Tuning a nanobody against a bacterial YceI-like protein

The starting design is a 125-residue nanobody that rests against a strand-rich face of a bacterial lipid/polyisoprenoid-binding YceI-like domain-containing protein, mainly through its CDR3 loop. All structures and effects described here are predicted, and none rests on a binding measurement.

Target: MAQVVVALFIAKNFRLRSTGSHNFDARGKMRFGEILAARQILAAAVFGFAALPGVNLLHAEEVFRQEDHCLAYRTEKTMFFFVNVEVVGKTCEIKSRVEKEGEQVQFEVSFPIRSLDSGNGFRDGDVAEILSVETHPDLRFVSTSLTLEQVRKVLKQGATELPGVLEFAGQPHPVRFPIELSRQSGAWVVTGKLVTSFTGLGLELPTVAGGVVADARDVLELLVHLRFDQVRGLEALQVVEEAQ

Starting design: QVQLVESGGGSVQAGGSLRLSCAASGQGDGVNGIGWFRQAPGKEREGVAALRTGSGTTYYADSVKGRFTVSLDNAKNTVYLQMNSLKPEDTALYYCAAGAPRFRRALRPGEYYYWGQGTQVTVSA

Predicted starting complex, target first:
Amino acid sequence: MAQVVVALFIAKNFRLRSTGSHNFDARGKMRFGEILAARQILAAAVFGFAALPGVNLLHAEEVFRQEDHCLAYRTEKTMFFFVNVEVVGKTCEIKSRVEKEGEQVQFEVSFPIRSLDSGNGFRDGDVAEILSVETHPDLRFVSTSLTLEQVRKVLKQGATELPGVLEFAGQPHPVRFPIELSRQSGAWVVTGKLVTSFTGLGLELPTVAGGVVADARDVLELLVHLRFDQVRGLEALQVVEEAQ
Amino acid sequence: QVQLVESGGGSVQAGGSLRLSCAASGQGDGVNGIGWFRQAPGKEREGVAALRTGSGTTYYADSVKGRFTVSLDNAKNTVYLQMNSLKPEDTALYYCAAGAPRFRRALRPGEYYYWGQGTQVTVSA
Repeated sequence: MAQVVVALFIAKNFRLRSTGSHNFDARGKMRFGEILAARQILAAAVFGFAALPGVNLLHAEEVFRQEDHCLAYRTEKTMFFFVNVEVVGKTCEIKSRVEKEGEQVQFEVSFPIRSLDSGNGFRDGDVAEILSVETHPDLRFVSTSLTLEQVRKVLKQGATELPGVLEFAGQPHPVRFPIELSRQSGAWVVTGKLVTSFTGLGLELPTVAGGVVADARDVLELLVHLRFDQVRGLEALQVVEEAQ
Repeated sequence: QVQLVESGGGSVQAGGSLRLSCAASGQGDGVNGIGWFRQAPGKEREGVAALRTGSGTTYYADSVKGRFTVSLDNAKNTVYLQMNSLKPEDTALYYCAAGAPRFRRALRPGEYYYWGQGTQVTVSA
């Protein structure tokens, strides 16, 4: 409180010194002195906000290790003065398989919602409640039907947008899940990132613990890192070996 | 949300026929299967017939194969169940349901999200 009052007082006094003139150039930009004052005020606010307890600044690109057969959600919250903080919840307690019906195949991935771990138990409880865990304890993705020829095409191309249904809270949510295939440490791996939003999936924004000055962003990324050797039924298709 | 309204139930003598209709309306996002289910007094709800809307593939319980036919009229968003050679054992409350049934699970009630209120079929000896 005192540091915020001091920052506002400095800004007020600076503006009083510059309000008596037209100090913009032809492009409407502030003169050099006013630009510096605005930068100093922004830096002070960002510094004070970043020092708040419980702020966790994680680098999002390090969500998975090469050996992982896992999935995660990633979102942002905007802290005071434009500081974005990423939140990641991850589970490796997943079931994955391929089913065949006639000449068509279907991919399925599921996990218990309570297995999501963000490193914050209160957040994990809020996420589970938002997903209606008491009545629908699992989240599931089920692909559309694909022919074996379509599967071979995806393996050859190494990437696709996999259409399917994301099922949670007793409701279907059609998505097109971007995936890529790569070889890592002698094994085939599927990675993917779907950018969506809480409101686009009919979800409430997660609450911020303690009711503090942090806004949850309506940005939600769904991330996967799946190993072929852990997908039940995939070897029985024999399309992976034929494509190599 | 999908709303489902069944019609066409009634009473018929054994050996007779009935045609059930299921009119679907609303947002069908994520739905690729429509099924008919039935529940007799004191029994669990069971799958009777189902259809995948994209491929047109149909599924039948063994007890109704050759007697019942499920079909879809895309123009009317209506699914039909033609029931021929009816038996007293076919007496039940018949439900229409919509969902996204996984492979080999088209006749399982747990694969369906939306349900109608049911129409009674009574087959007298």

Numbering runs sequentially along each chain, without an antibody scheme. The binder's Phe103 lies along the target strands around Glu99 to Gln106, flanked by Arg102 and Arg104, which pair with target glutamates. CDR2 reaches the target's Glu101, while CDR1 meets its Pro174. Every mutation is in the binder, and each variant is built on, and compared with, the running best.

The first variant is D29F/R104G. In CDR1, Asp29 packs on the target's Pro174; in CDR3, Arg104 forms a salt bridge with the target's Glu99 and a backbone hydrogen bond to its Glu101. The variant comes out far behind in the prediction, with no dependable pose. Glycine cannot make the salt bridge, but either mutation could be responsible.

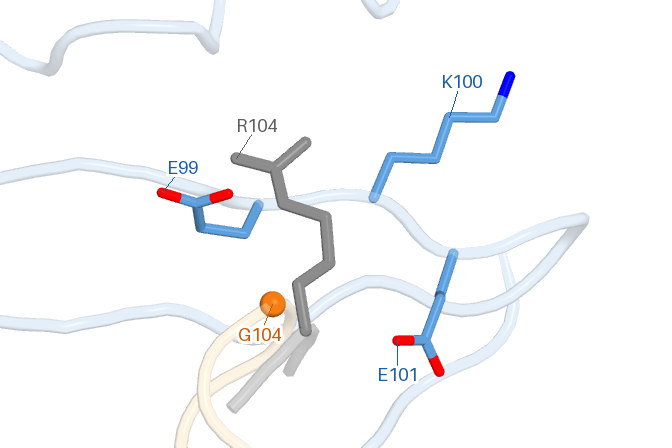
R104G beside target Glu99, Lys100 and Glu101, with the old side chain in gray, the new one in orange and target residues in blue. These views use one predicted model apiece and draw its polar contacts as dashes; a bond that most other predictions lack is treated as absent in the text.

R104G/Y113Q combines that glycine with a change at Tyr113, a CDR3 residue that hydrogen-bonds to the target's Glu167 and packs on its Pro172. This also falls far behind, and its placement is uncertain. Losing an aromatic surface together with a charge pair may leave too little to hold the loop.

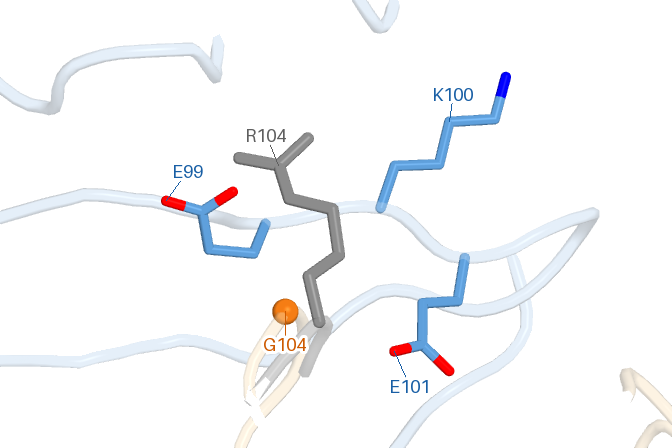
R104G with target Glu99, Lys100 and Glu101.

In D29L/N32D/A100I, Asp29 is replaced along with Asn32 in CDR1 and Ala100 in CDR3, neither of which steadily touches the target. The prediction puts this variant ahead, and it becomes the running best. The pose shifts: Asp32 hydrogen-bonds to the target's Ser145, backbone included, and Ile100 packs on its Thr144, Gly164 and Val165. Leu29 only grazes the surface. Engaging the target's loop from two formerly idle positions probably helps, though the credit cannot be divided.

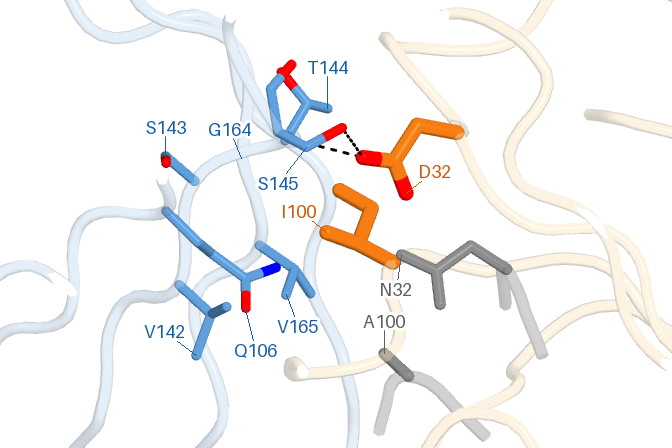
A100I and N32D near target Thr144, Ser145, Gly164 and Val165.

Next is R102N/Y114N. Arg102 now packs on the target's Glu108 and Val142, close to its like-charged Arg140, and Tyr114 brushes its Pro174. The result is level with the running best, which stays. Asn102 makes only glancing contact and Asn114 nothing steady, so relief from repulsion may offset lost packing.

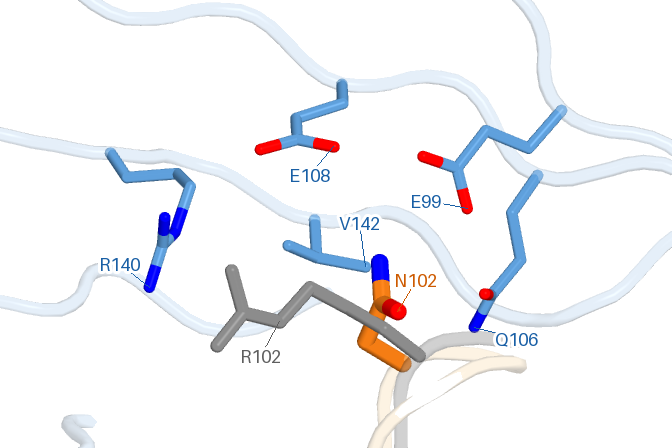
R102N among target Gln106, Glu108, Arg140 and Val142.

S55E/R102H/F103L/Y113G alters Ser55, a CDR2 hydrogen-bond partner of the target's Gln104, and three CDR3 residues: Arg102 by the target's Glu108, Phe103 along its strands, and Tyr113 on its Val165 and Pro172. The variant lands far behind. No reliable pose emerges, perhaps because so much of the interface changes at once.

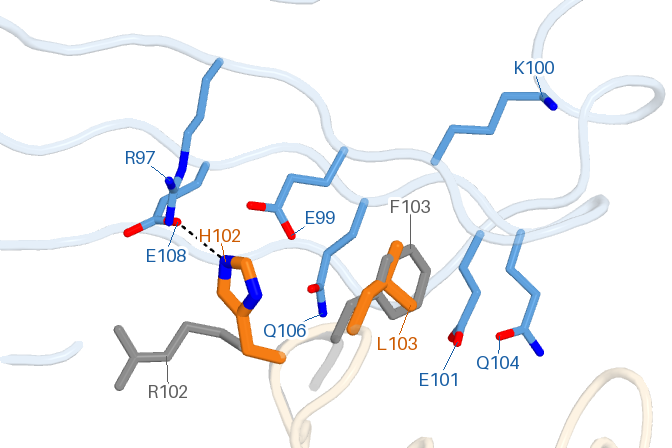
F103L and R102H near target Glu99, Glu101, Gln106 and Glu108.

L29Y/Y59R/F103L changes the lightly touching Leu29, the strand-packing Phe103, and Tyr59, which hydrogen-bonds from CDR2 to the target's Glu101. It comes out even in the prediction and is not kept. Tyr29 packs on the target's Pro174, Val175 and Arg176, while Arg59 finds no steady partner, a gain and a loss that may cancel. Leu103 keeps most of the packing and the backbone hydrogen bond to the target's Gln106, suggesting that the ring is dispensable.

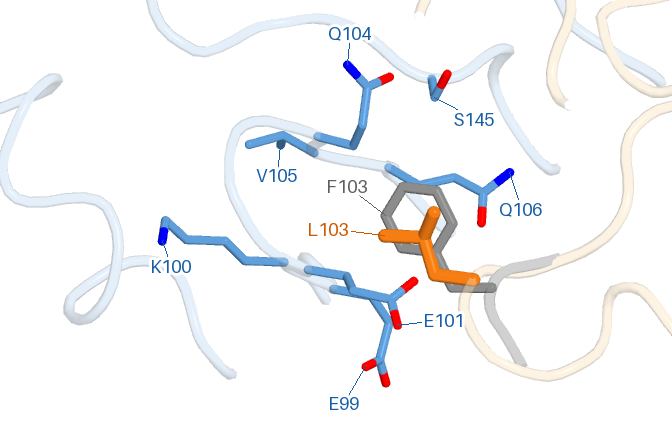
F103L against target Glu99, Lys100, Glu101 and Gln106.

With L29I/R52F/T57S/R104Q, Arg104 and its salt bridge to the target's Glu99 are replaced, as are Leu29, Arg52 and Thr57, which merely skim the target. This one comes out behind. Ile29 packs on the target's Pro174 and Val175, and Ser57 hydrogen-bonds to its Gln104, but Phe52 and Gln104 of the binder make little contact and Tyr113 leaves the target's Val165. Removing two positive charges near an acidic patch may contribute.

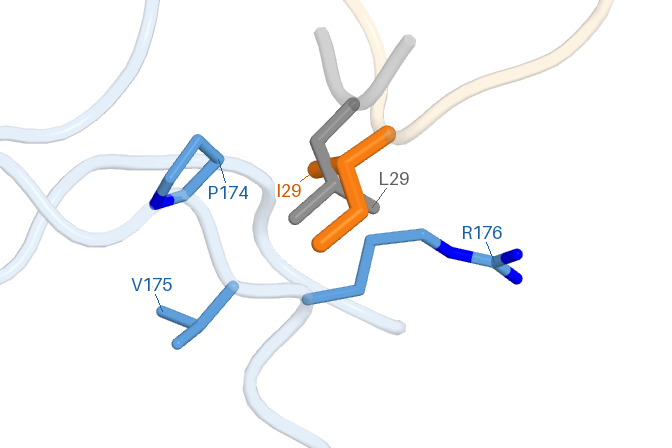
L29I beside target Pro174, Val175 and Arg176.

L29E/F103L changes just Leu29, near the target's Pro174 and Arg176, and Phe103 on the strands. The pair moves ahead in the prediction and is carried forward. Glu29 packs on Pro174, and Leu103 retains the strand contacts. The binder's Arg104 gains a hydrogen bond to the backbone of target Lys100, and Thr57 one to target Gln104. The smaller leucine may let its neighbors settle closer, although the effect of Glu29 cannot be separated out.

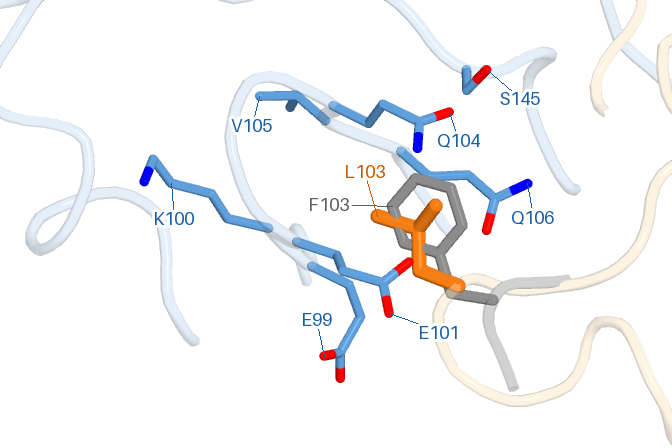
F103L along the target strands from Glu99 to Gln106.

The mutations R52Q/I100H/R105N/Y113P affect Arg52 at the fringe, Arg105 near the target's like-charged Arg97, and Ile100 and Tyr113, which both pack on its Val165. The variant trails far behind and has no settled pose. Proline removes the tyrosine ring and constrains the backbone, one plausible cause among several.

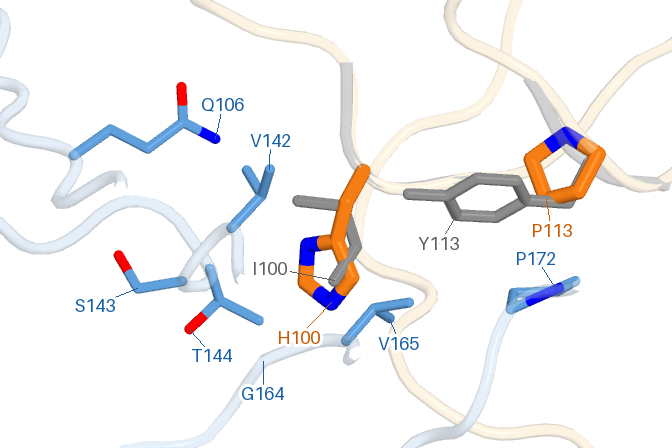
I100H and Y113P, laid onto the earlier design's pose, near target Thr144, Val165 and Pro172.

D32S/R105Y replaces Asp32, hydrogen-bonded to the target's Ser145, and Arg105, still near its Arg97. The prediction places it far behind. Ser32 hardly reaches the target's loop, and Tyr105 makes no lasting contact. Serine is probably too short to reproduce the carboxylate's hydrogen bonds, and removing a possible repulsion does not compensate.

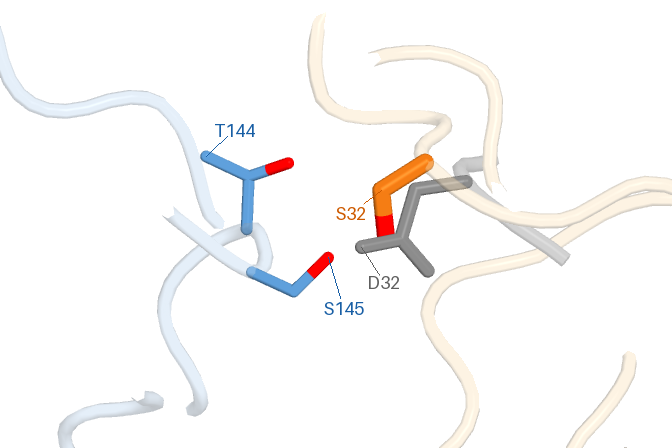
D32S beside target Thr144 and Ser145.

In E29S/V31F/R102G/L103I, the outgoing residues are Glu29 on the target's Pro174, the uninvolved Val31, Leu103 on the strands, and Arg102, now salt-bridged to the target's Glu108 and Glu167. This finishes far behind. Ile103 preserves leucine's contacts and Phe31 adds none, so the likelier costs are Gly102 and Ser29, both left with only faint contact.

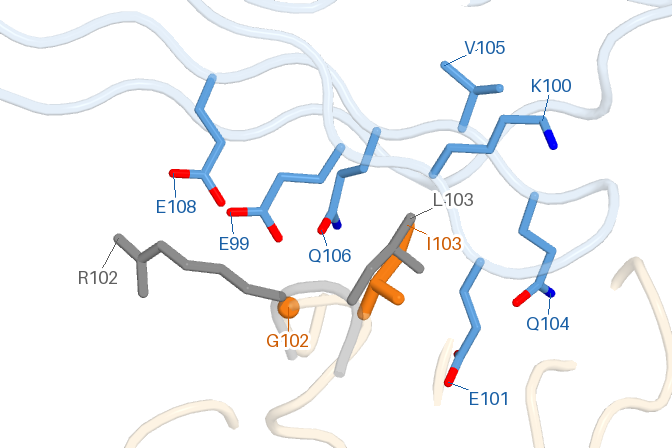
L103I and R102G near target Glu99, Glu101, Gln106 and Glu108.

D32S/I100P/R102G changes Asp32 at the target's Ser145, Ile100 on its Thr144 and Val165, and Arg102 between its glutamates. It ends up far behind in the prediction, without a trustworthy pose. Weakening these adjacent footholds together probably loosens that side of the interface.

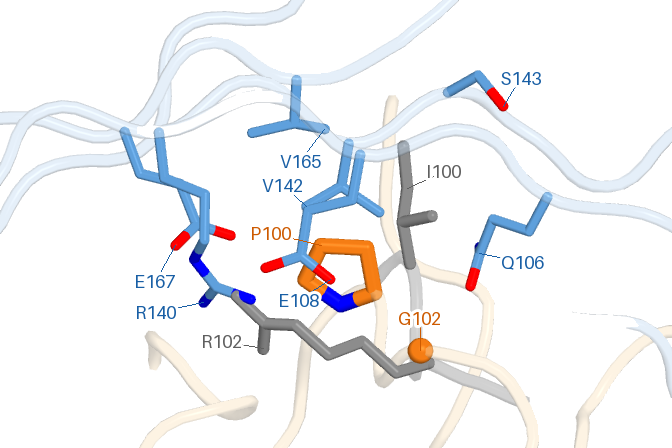
I100P and R102G near target Glu108, Val142, Val165 and Glu167.

L103W/Y113W enlarges Leu103 on the target's strands and Tyr113 on its Val165, Glu167 and Pro172. The variant comes out far behind. Trp103 hydrogen-bonds to the backbone of target Lys100 but stops packing on the stretch from Gln104 to Gln106, and Trp113 loses target Glu167. The binder's Arg104 also loses its salt bridge. The bulky rings seem to disturb the fit.

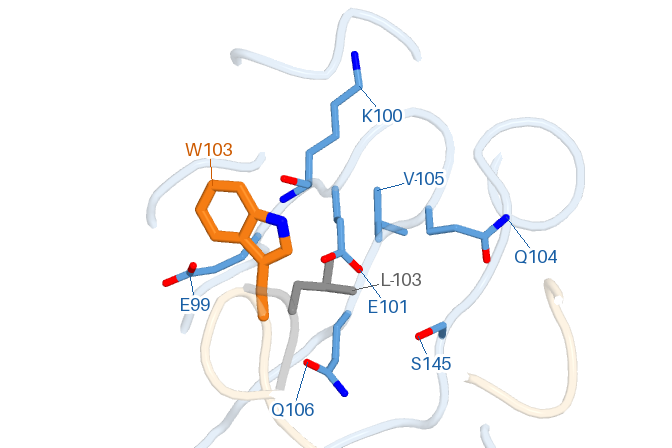
L103W with target Glu99, Lys100, Glu101 and Gln106.

D32S/R102G/R105Y takes away Asp32 at the target's Ser145, Arg102 at its Glu108 and Glu167, and Arg105 near its Arg97. It too sits far behind, with no clear placement. Lost polar anchoring is the likely explanation, as in earlier variants sharing these mutations.

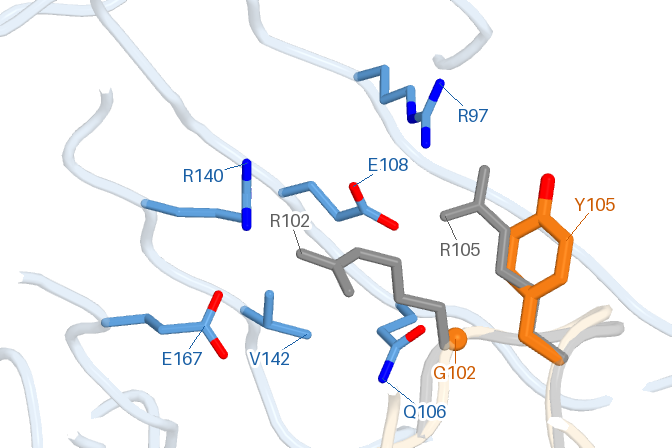
R102G and R105Y, laid onto the earlier design's pose, near target Arg97, Glu108, Arg140 and Glu167.

E29L/G54N/I100N/R104G changes Glu29 on the target's Pro174, the contact-free Gly54 in CDR2, Ile100 on the target's Thr144, Gly164 and Val165, and Arg104 at its Glu99. This variant comes out ahead in the prediction and becomes the running best. Asn100 hydrogen-bonds to the backbone of target Val142 and Ser143 while still packing on Thr144 and Val165. Asn54 bonds to the backbone of target Ser145, and Leu29 packs from the target's Pro174 to Arg176. Gly104 scarcely touches anything, so the new contacts apparently outweigh the salt bridge. R104G, present in two early setbacks, is thus tolerated in this setting.

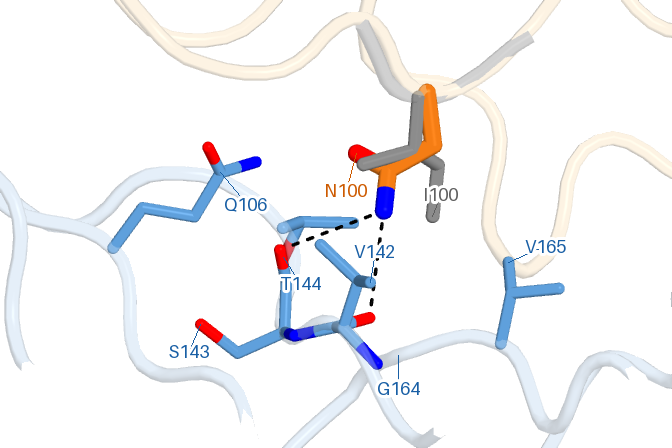
I100N beside target Val142, Ser143, Thr144 and Val165.

That variant is the best overall, far ahead of the start and with a confidently predicted interface. It carries D29L/N32D/G54N/A100N/F103L/R104G.

Final design: QVQLVESGGGSVQAGGSLRLSCAASGQGLGVDGIGWFRQAPGKEREGVAALRTNSGTTYYADSVKGRFTVSLDNAKNTVYLQMNSLKPEDTALYYCAAGNPRLGRALRPGEYYYWGQGTQVTVSA

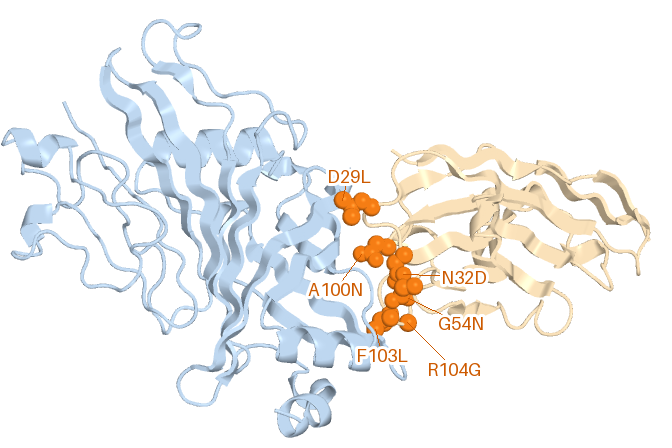
The final complex, with the target in pale blue, the binder in pale orange and side chains that differ from the start as orange spheres.

The predictions favor a binder that meets the target's backbone from Val142 to Ser145 with compact polar side chains: Asp32, Asn54 and Asn100. They favor a medium-sized hydrophobic residue such as leucine at binder position 103, lying along the target's strands with a backbone hydrogen bond to Gln106. Around these, Tyr113 covers the target's Val165 and Pro172, Leu29 rests by its Pro174, and the hydroxyls of Ser55, Thr57 and Tyr59 serve its Gln104 and Glu101. Arg102 suits the target's Glu108, though asparagine is tolerated in one variant, and position 104 need not be charged when other contacts are in place.

The predictions disfavor serine at binder position 32, glycine at 102, paired tryptophans at 103 and 113, and replacing Tyr113 generally. Each was tried only alongside other mutations, so these cautions remain inferences.